# Fitting a minibinder to a mixed surface on a protein kinase

A protein surface that mixes aromatic rings with charged side chains poses an awkward problem: a binder must cover the rings without burying charges or backbone groups that have no partner. This 91-residue minibinder faced such a site on a non-specific serine/threonine protein kinase from Protostomia. All structures and binding outcomes here were predicted by computer, not measured.

Target sequence, possibly a single domain: MANLANIHAKETVISDDYKITDKVLGLGINGKVLECYHRKTWEKYALKVLRDEPKSRREVDLHLRANGCKNIVKIIDVYYHPFPKVPSILVVMEW

Starting binder: MSKEEPEKIMRKLVKDGLKEGLPAFVNQDKDGLFVVSVFDPKNGIIIAFNEKSGKLYEIPVDESPEEMLSALPAAGFIKVRSVEELEEEIQ

Modelled complex:
Amino acid sequence: MANLANIHAKETVISDDYKITDKVLGLGINGKVLECYHRKTWEKYALKVLRDEPKSRREVDLHLRANGCKNIVKIIDVYYHPFPKVPSILVVMEW
Amino acid sequence: MSKEEPEKIMRKLVKDGLKEGLPAFVNQDKDGLFVVSVFDPKNGIIIAFNEKSGKLYEIPVDESPEEMLSALPAAGFIKVRSVEELEEEIQ
Repeated sequence: MANLANIHAKETVISDDYKITDKVLGLGINGKVLECYHRKTWEKYALKVLRDEPKSRREVDLHLRANGCKNIVKIIDVYYHPFPKVPSILVVMEW
Repeated sequence: MSKEEPEKIMRKLVKDGLKEGLPAFVNQDKDGLFVVSVFDPKNGIIIAFNEKSGKLYEIPVDESPEEMLSALPAAGFIKVRSVEELEEEIQ
């Protein structure tokens, strides 16, 4: 599988589906983890914001392949945000 | 949590919200579990109970009251004007 090319990002803008709060849950080398809530259910999720680069795409792809394994945090949705200066991969995960 | 506890929480949230003049709403997820929302436009928050998680959330929202009141129905929320209307939706 060409993992970097196979991220199945949604076509919608993440803010249409999730309310993203300003609450930063963590800071890392690859970006930050924020709190967000699904607009249809108000269920709480974690939002991992990664720079869109080969390392990040590989990380997401490997995580998606493990999605469903018992001790792996489940990815719920993936969005691609083509910021002109800082393109990002937005990963919604179980809290 | 027992099967009666989520309904008690949902009824209390709607009752308390309506008593304070706040609009209240209910939605159902794809698994048939309920979500109750009370919108407090003065403080810019949604107070929500999600039956799936069993948790009560206080969610800051930055949409105007007009935008939120349009967005909630668009997301599938049904406005309830009484605890009885809530009970009709969750029966």

The site included the target's Tyr37 and Trp42 on strands, a loop spanning Arg39, Lys40 and Thr41, and the charged Lys19 and Glu43. Every mutation was made in the binder, and each variant was compared with the template, the best design up to that point.

## N27H

The binder's Asn27, on strand 1, hydrogen-bonded to the backbone of the target's Lys40. When N27H was applied, predicted binding went down. The variant could not be placed reliably on the target. Histidine can also form hydrogen bonds, but its bulkier ring may not have matched the amide's geometry.

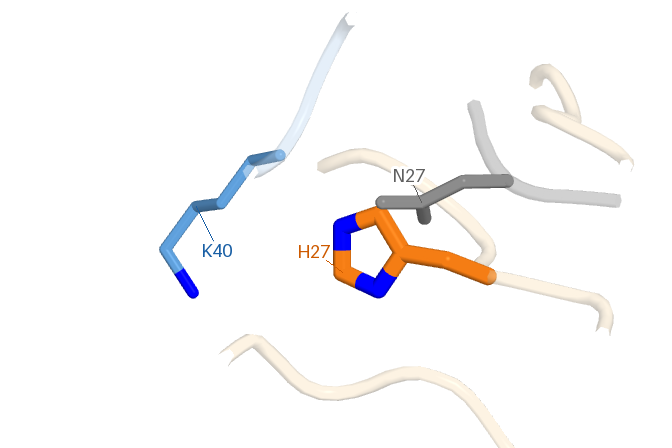
N27H beside the target's Lys40, with the old side chain gray, the new one orange and target residues blue. The close-ups each come from a single predicted structure, whose polar contacts are dashed; the text goes by what most predictions agree on, which may be fewer bonds.

## Y57N and F77H

Tyr57, on strand 4, lay against the target's Tyr37 and Lys44, while Phe77, on strand 5, rested on its Lys40 and Trp42. Engineered into the template, Y57N and F77H tightened predicted binding, and this variant became the template.

Asn57 still touched Tyr37 and added a hydrogen bond to the Trp42 backbone. His77 kept the phenylalanine's packing while hydrogen-bonding to the backbone of Arg39 and Lys40. The binder's Ser37 lost its bond to Trp42. Satisfying more of the target's backbone probably helped, though neither mutation could be credited alone.

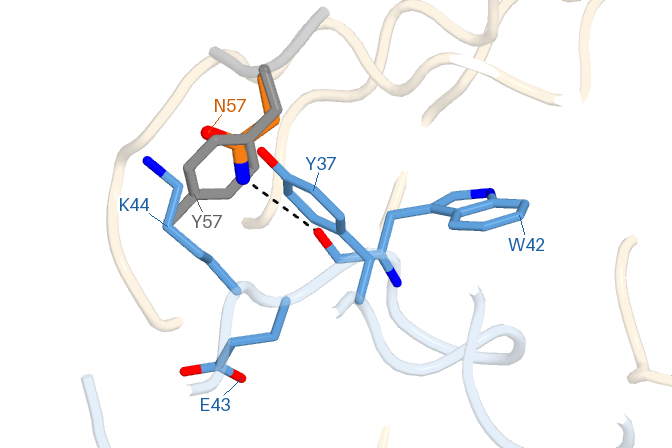
Y57N with the target's Tyr37, Trp42, Glu43 and Lys44.

## H77D

His77 now both covered the target's Trp42 and bonded to the neighboring loop backbone. Predicted affinity following H77D turned out far lower, and no dependable complex emerged. Aspartate might seem suited to the target's Arg39 and Lys40, but it probably covered Trp42 poorly and could not donate hydrogen bonds to backbone carbonyls.

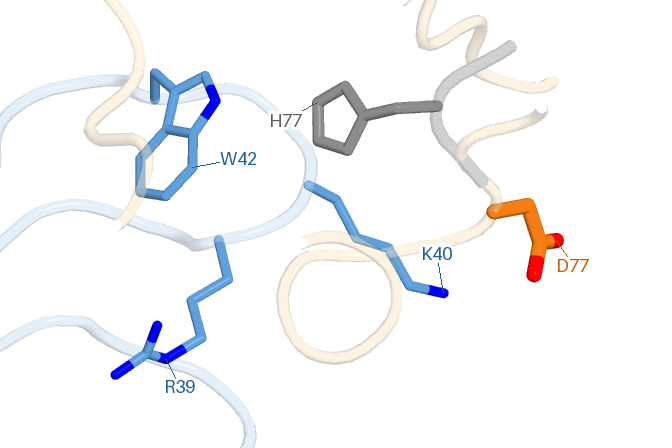
H77D near the target's Arg39, Lys40 and Trp42.

## I46F and H77E

Ile46, on strand 3, pressed against the target's Trp42, as did His77. Modelling I46F with H77E suggested much poorer binding, with no trustworthy placement. Glutamate may have shared aspartate's shortcomings, or phenylalanine may have crowded the tryptophan.

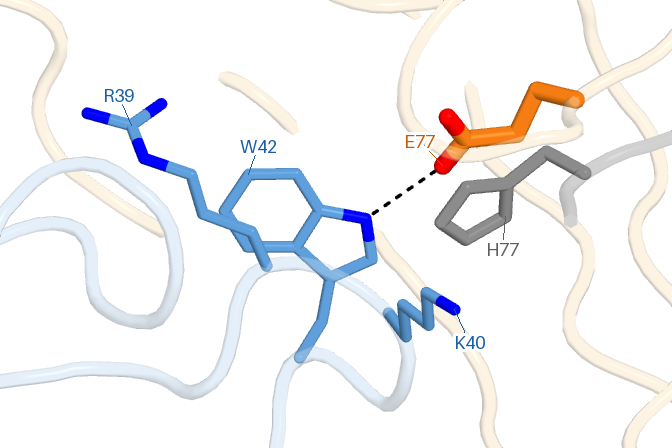
H77E near the target's Arg39, Lys40 and Trp42.

## D62S

Asp62, in a binder loop, formed a salt bridge with the target's Lys19. With D62S applied, predicted binding stayed flat, so the template was kept. Ser62 hydrogen-bonded to Lys19, the binder's Glu63 took up a salt bridge to it, and Leu72 settled against Trp42. The neighboring acid apparently compensated for the missing charge.

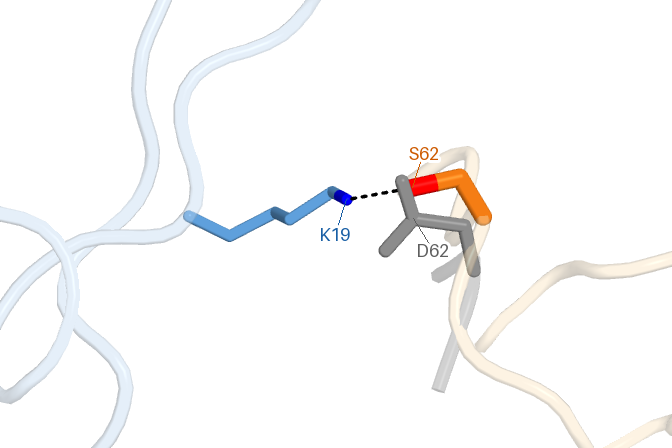
D62S beside the target's Lys19.

## P60D

Pro60, on strand 4, rested on the target's Thr21. Built into the template, P60D preserved predicted binding and was not adopted. Asp60 only grazed Lys19 and Thr21, while the binder's Leu72 again met Trp42. The proline contact therefore seemed dispensable.

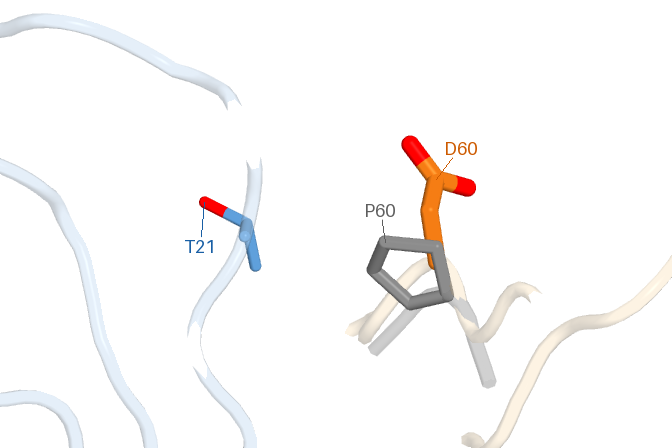
P60D beside the target's Thr21.

## N50R, D62L, A75L and H77W

Asn50, on strand 3, hydrogen-bonded to the target's Thr41 backbone, and Asp62 paired with Lys19. Ala75, on helix 2, brushed Arg39 and Lys40, whose backbone His77 bound. Computed affinity after N50R, D62L, A75L and H77W was far lower, and the binder's position became uncertain. All four polar or small residues had been replaced by bulkier or greasier ones, so crowding and lost polar contacts were both plausible causes.

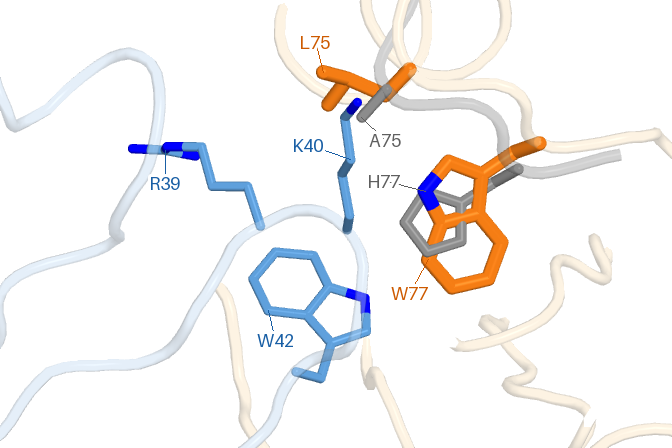
H77W and A75L near the target's Arg39, Lys40 and Trp42.

## N50R, E58D, D62R and L72M

Asn50 and Asp62 held the target's Thr41 backbone and Lys19, respectively. Glu58, on strand 4, skimmed Tyr37, and Leu72, on helix 2, skimmed Trp42. Modelling N50R, E58D, D62R and L72M pointed to much poorer binding, without a reliable complex. Arg62 could have repelled Lys19, and Arg50 may have been too long for the backbone bond, but neither was tested alone.

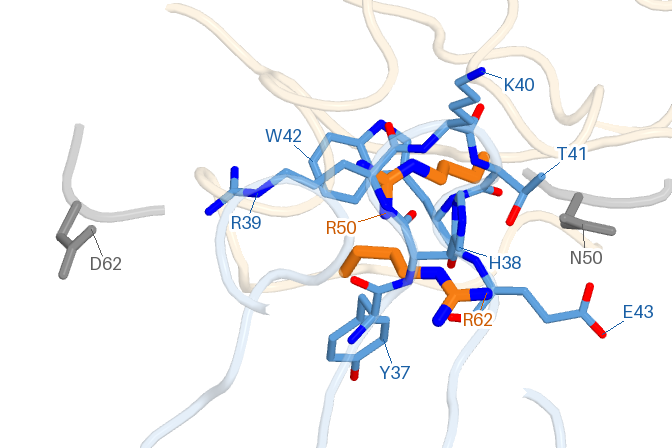
N50R and D62R with the target's stretch from Tyr37 to Glu43.

## D29L, S37A, D62S and P73A

Asp29, on strand 1, lightly touched the target's Thr41, and Ser37, on strand 2, lightly touched Trp42. Asp62 paired with Lys19, while Pro73, on helix 2, had no lasting contact. When D29L, S37A, D62S and P73A were applied, predicted binding fell sharply, leaving no credible placement. D62S had been tolerated alone, which implicated the other mutations or their combination. The template's contacts offered no clear explanation.

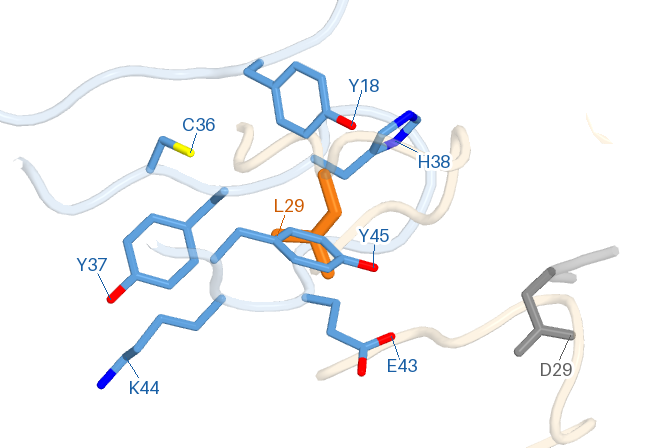
D29L with target residues including Tyr37, His38, Glu43 and Lys44.

## E58D

Glu58 made only a glancing contact with the target's Tyr37. Introduced by itself, E58D preserved predicted binding, and the template stayed. Asp58 remained peripheral, while the binder's Glu63 paired with Lys19 and Leu72 met Trp42. Shortening an acid at the rim apparently mattered little.

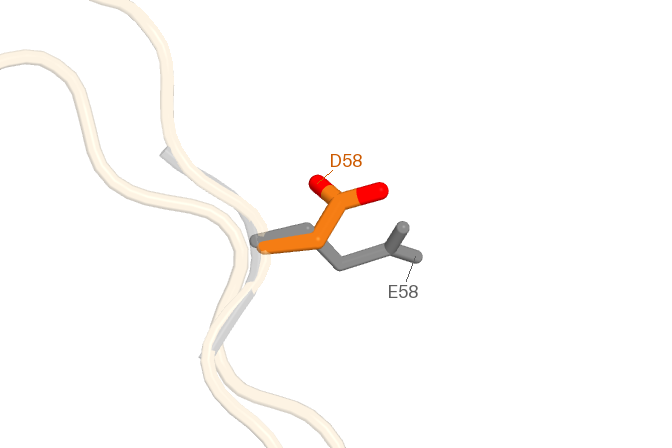
E58D, with no target residue close enough to draw.

## E58K

The next mutation reversed the charge of the same Glu58, at the edge of the target's Tyr37. Predicted affinity following E58K turned out higher, making this the template. Lys58 still only grazed Tyr37. The binder's Leu72 gained contact with Trp42, but it had also done so in neutral variants, so the contacts did not explain the gain.

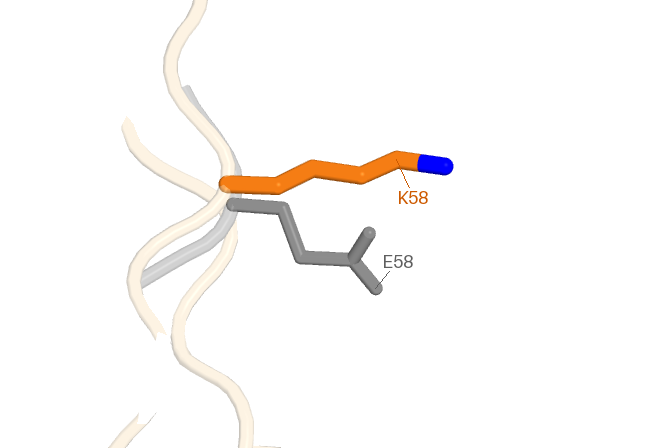
E58K, with no target residue near enough to show.

## I46L

Ile46 was part of the hydrophobic cover over the target's Trp42. Modelling I46L suggested unchanged binding, and the template was retained. Leu46 packed on the same ring, so either aliphatic shape seemed adequate. Elsewhere, the binder's Asp62 came near the target's like-charged Asp22.

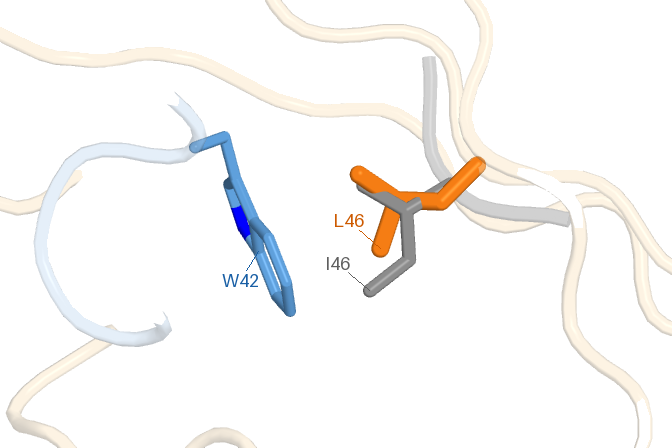
I46L against the target's Trp42.

## S37V, N50V, M68Q and H77V

Ser37 brushed the target's Trp42, and Met68, on helix 2, packed against it. Asn50 and His77 bonded to the backbone of Thr41 and Arg39, respectively. With S37V, N50V, M68Q and H77V applied, predicted binding dropped steeply, and no convincing complex formed. Valine side chains cannot hydrogen-bond, and glutamine is more polar than methionine, so backbone anchoring and tryptophan coverage may both have suffered.

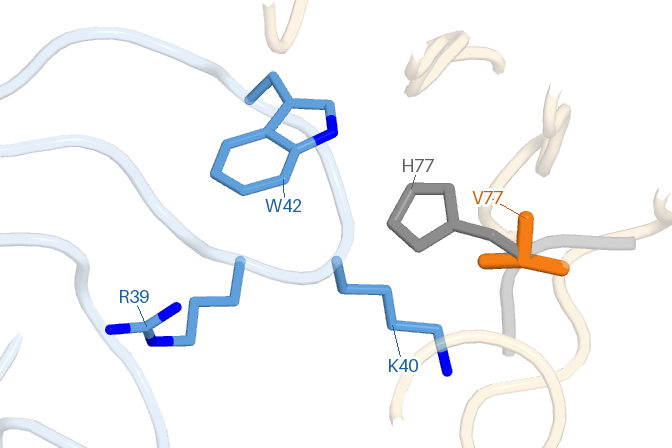
H77V near the target's Arg39, Lys40 and Trp42.

## E63N

In this template, the loop residue Glu63 formed salt bridges with the target's Lys19 and Arg39. Engineered in, E63N loosened predicted binding. Asn63 kept only a faint contact with Arg39, and the binder's Met68 lost its packing on Trp42. A shorter, neutral side chain presumably could not hold the two positive charges.

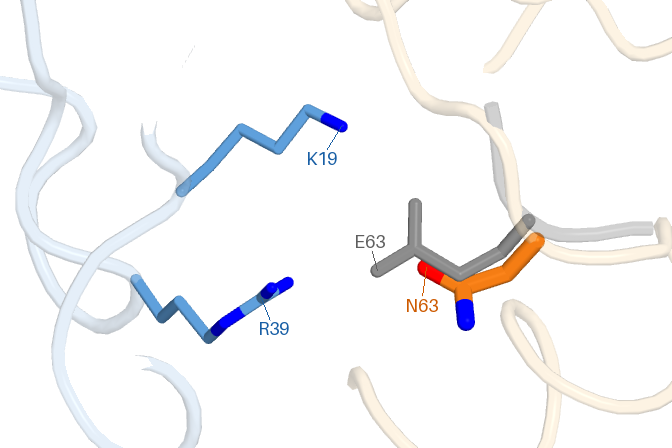
E63N with the target's Lys19 and Arg39.

## I46L and V61Q

Ile46 lay on the target's Trp42, and the loop residue Val61 just reached Lys19. Computed affinity after I46L and V61Q came out lower. Leu46 kept its packing and Gln61 grazed Lys19 and Trp42, but Met68 left Trp42 and Asp62 again approached the target's Asp22. Because I46L alone had been neutral, V61Q was the likely cause, perhaps by unsettling the packing around the tryptophan.

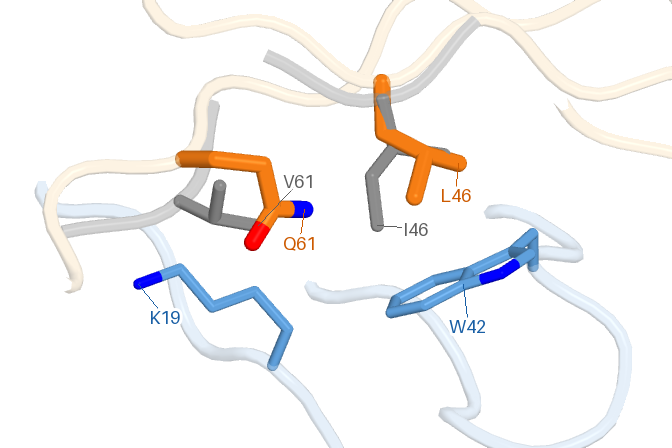
I46L and V61Q with the target's Lys19 and Trp42.

## D29L, I46L, L56I and A71K

Asp29 skimmed the target's Thr41 and Ile46 covered Trp42. Leu56, on strand 4, and Ala71, on helix 2, had no consistent target contact. Modelling D29L, I46L, L56I and A71K suggested better binding, and the variant became the template.

Leu29 now packed on Thr41, Lys71 lay against Arg39, Leu46 stayed on Trp42, and Ile56 remained clear of the target. The binder's Asn50 and Pro60 gained packing on Glu43 and Tyr37, respectively. Broader packing may have outweighed the loss of Glu63's bridge to Arg39 and the approach of Asp62 to Asp22. No single mutation could be credited, and D29L had also appeared in a much poorer variant.

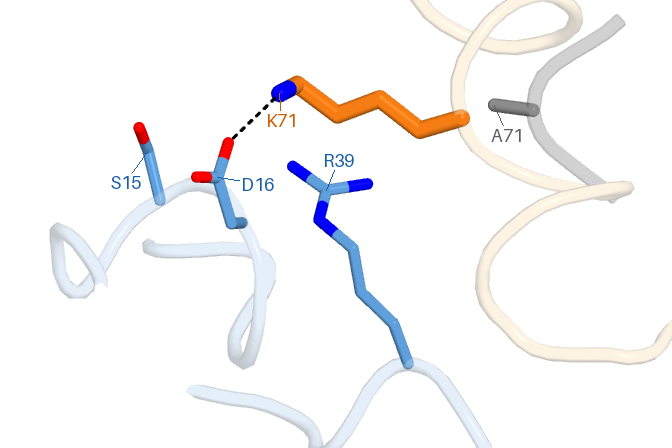
A71K with the target's Ser15, Asp16 and Arg39.

## K15E

Lys15, on helix 1, made no sustained contact with the target. When K15E was applied, predicted binding stayed flat, and the template stood. Glu15 likewise stayed out of the interface, which probably explained the indifference.

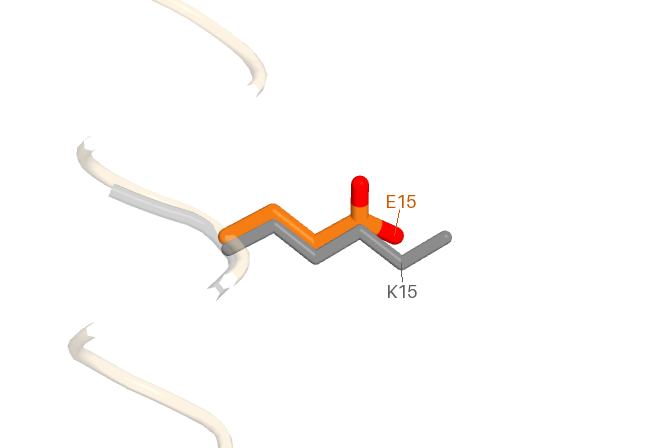
K15E, with no target residue close enough to draw.

## The final design

The best design carried D29L, I46L, L56I, Y57N, E58K, A71K and F77H. It was predicted to bind far better than the starting binder, through a confidently modelled interface.

Final binder: MSKEEPEKIMRKLVKDGLKEGLPAFVNQLKDGLFVVSVFDPKNGILIAFNEKSGKINKIPVDESPEEMLSKLPAAGHIKVRSVEELEEEIQ

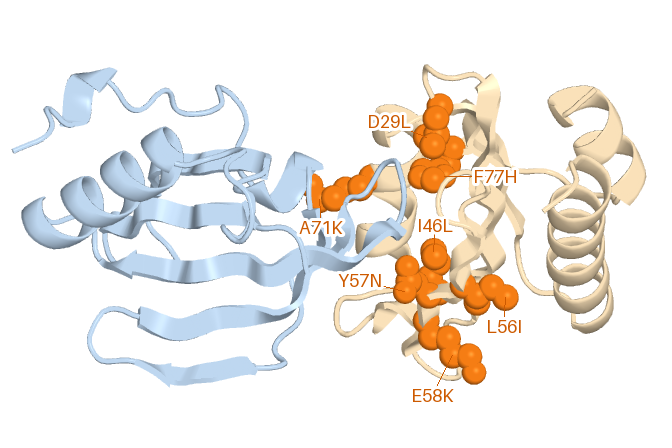
The final complex, with the target pale blue, the binder pale orange and side chains that differ from the start as orange spheres.

## What this target wants from a binder

The predictions favored a hydrophobic cover over the target's Trp42, supplied by the binder's Leu46 (or isoleucine), Ala48, Ile59, Met68 and Leu72. Leu29 and Val35 extended the packing to Thr41, and Ile59 and Pro60 to Tyr37.

Around that cover, they favored compact hydrogen-bonding side chains directed at the target's backbone: Asn27 to Lys40, Asn50 to Thr41, Asn57 to Trp42 and His77 to Arg39. Asn50 and Ser53 also bonded to the target's Glu43. An acid at binder position 63 suited Lys19, and lysine was preferred at 58 for unclear reasons. Positions 15, 60 and 62 each tolerated a substitution.

The predictions disfavored histidine at 27, asparagine at 63, aspartate at 77 and probably glutamine at 61. Every other replacement of His77, and every replacement of Asn50, also accompanied a large predicted loss, although always alongside other mutations.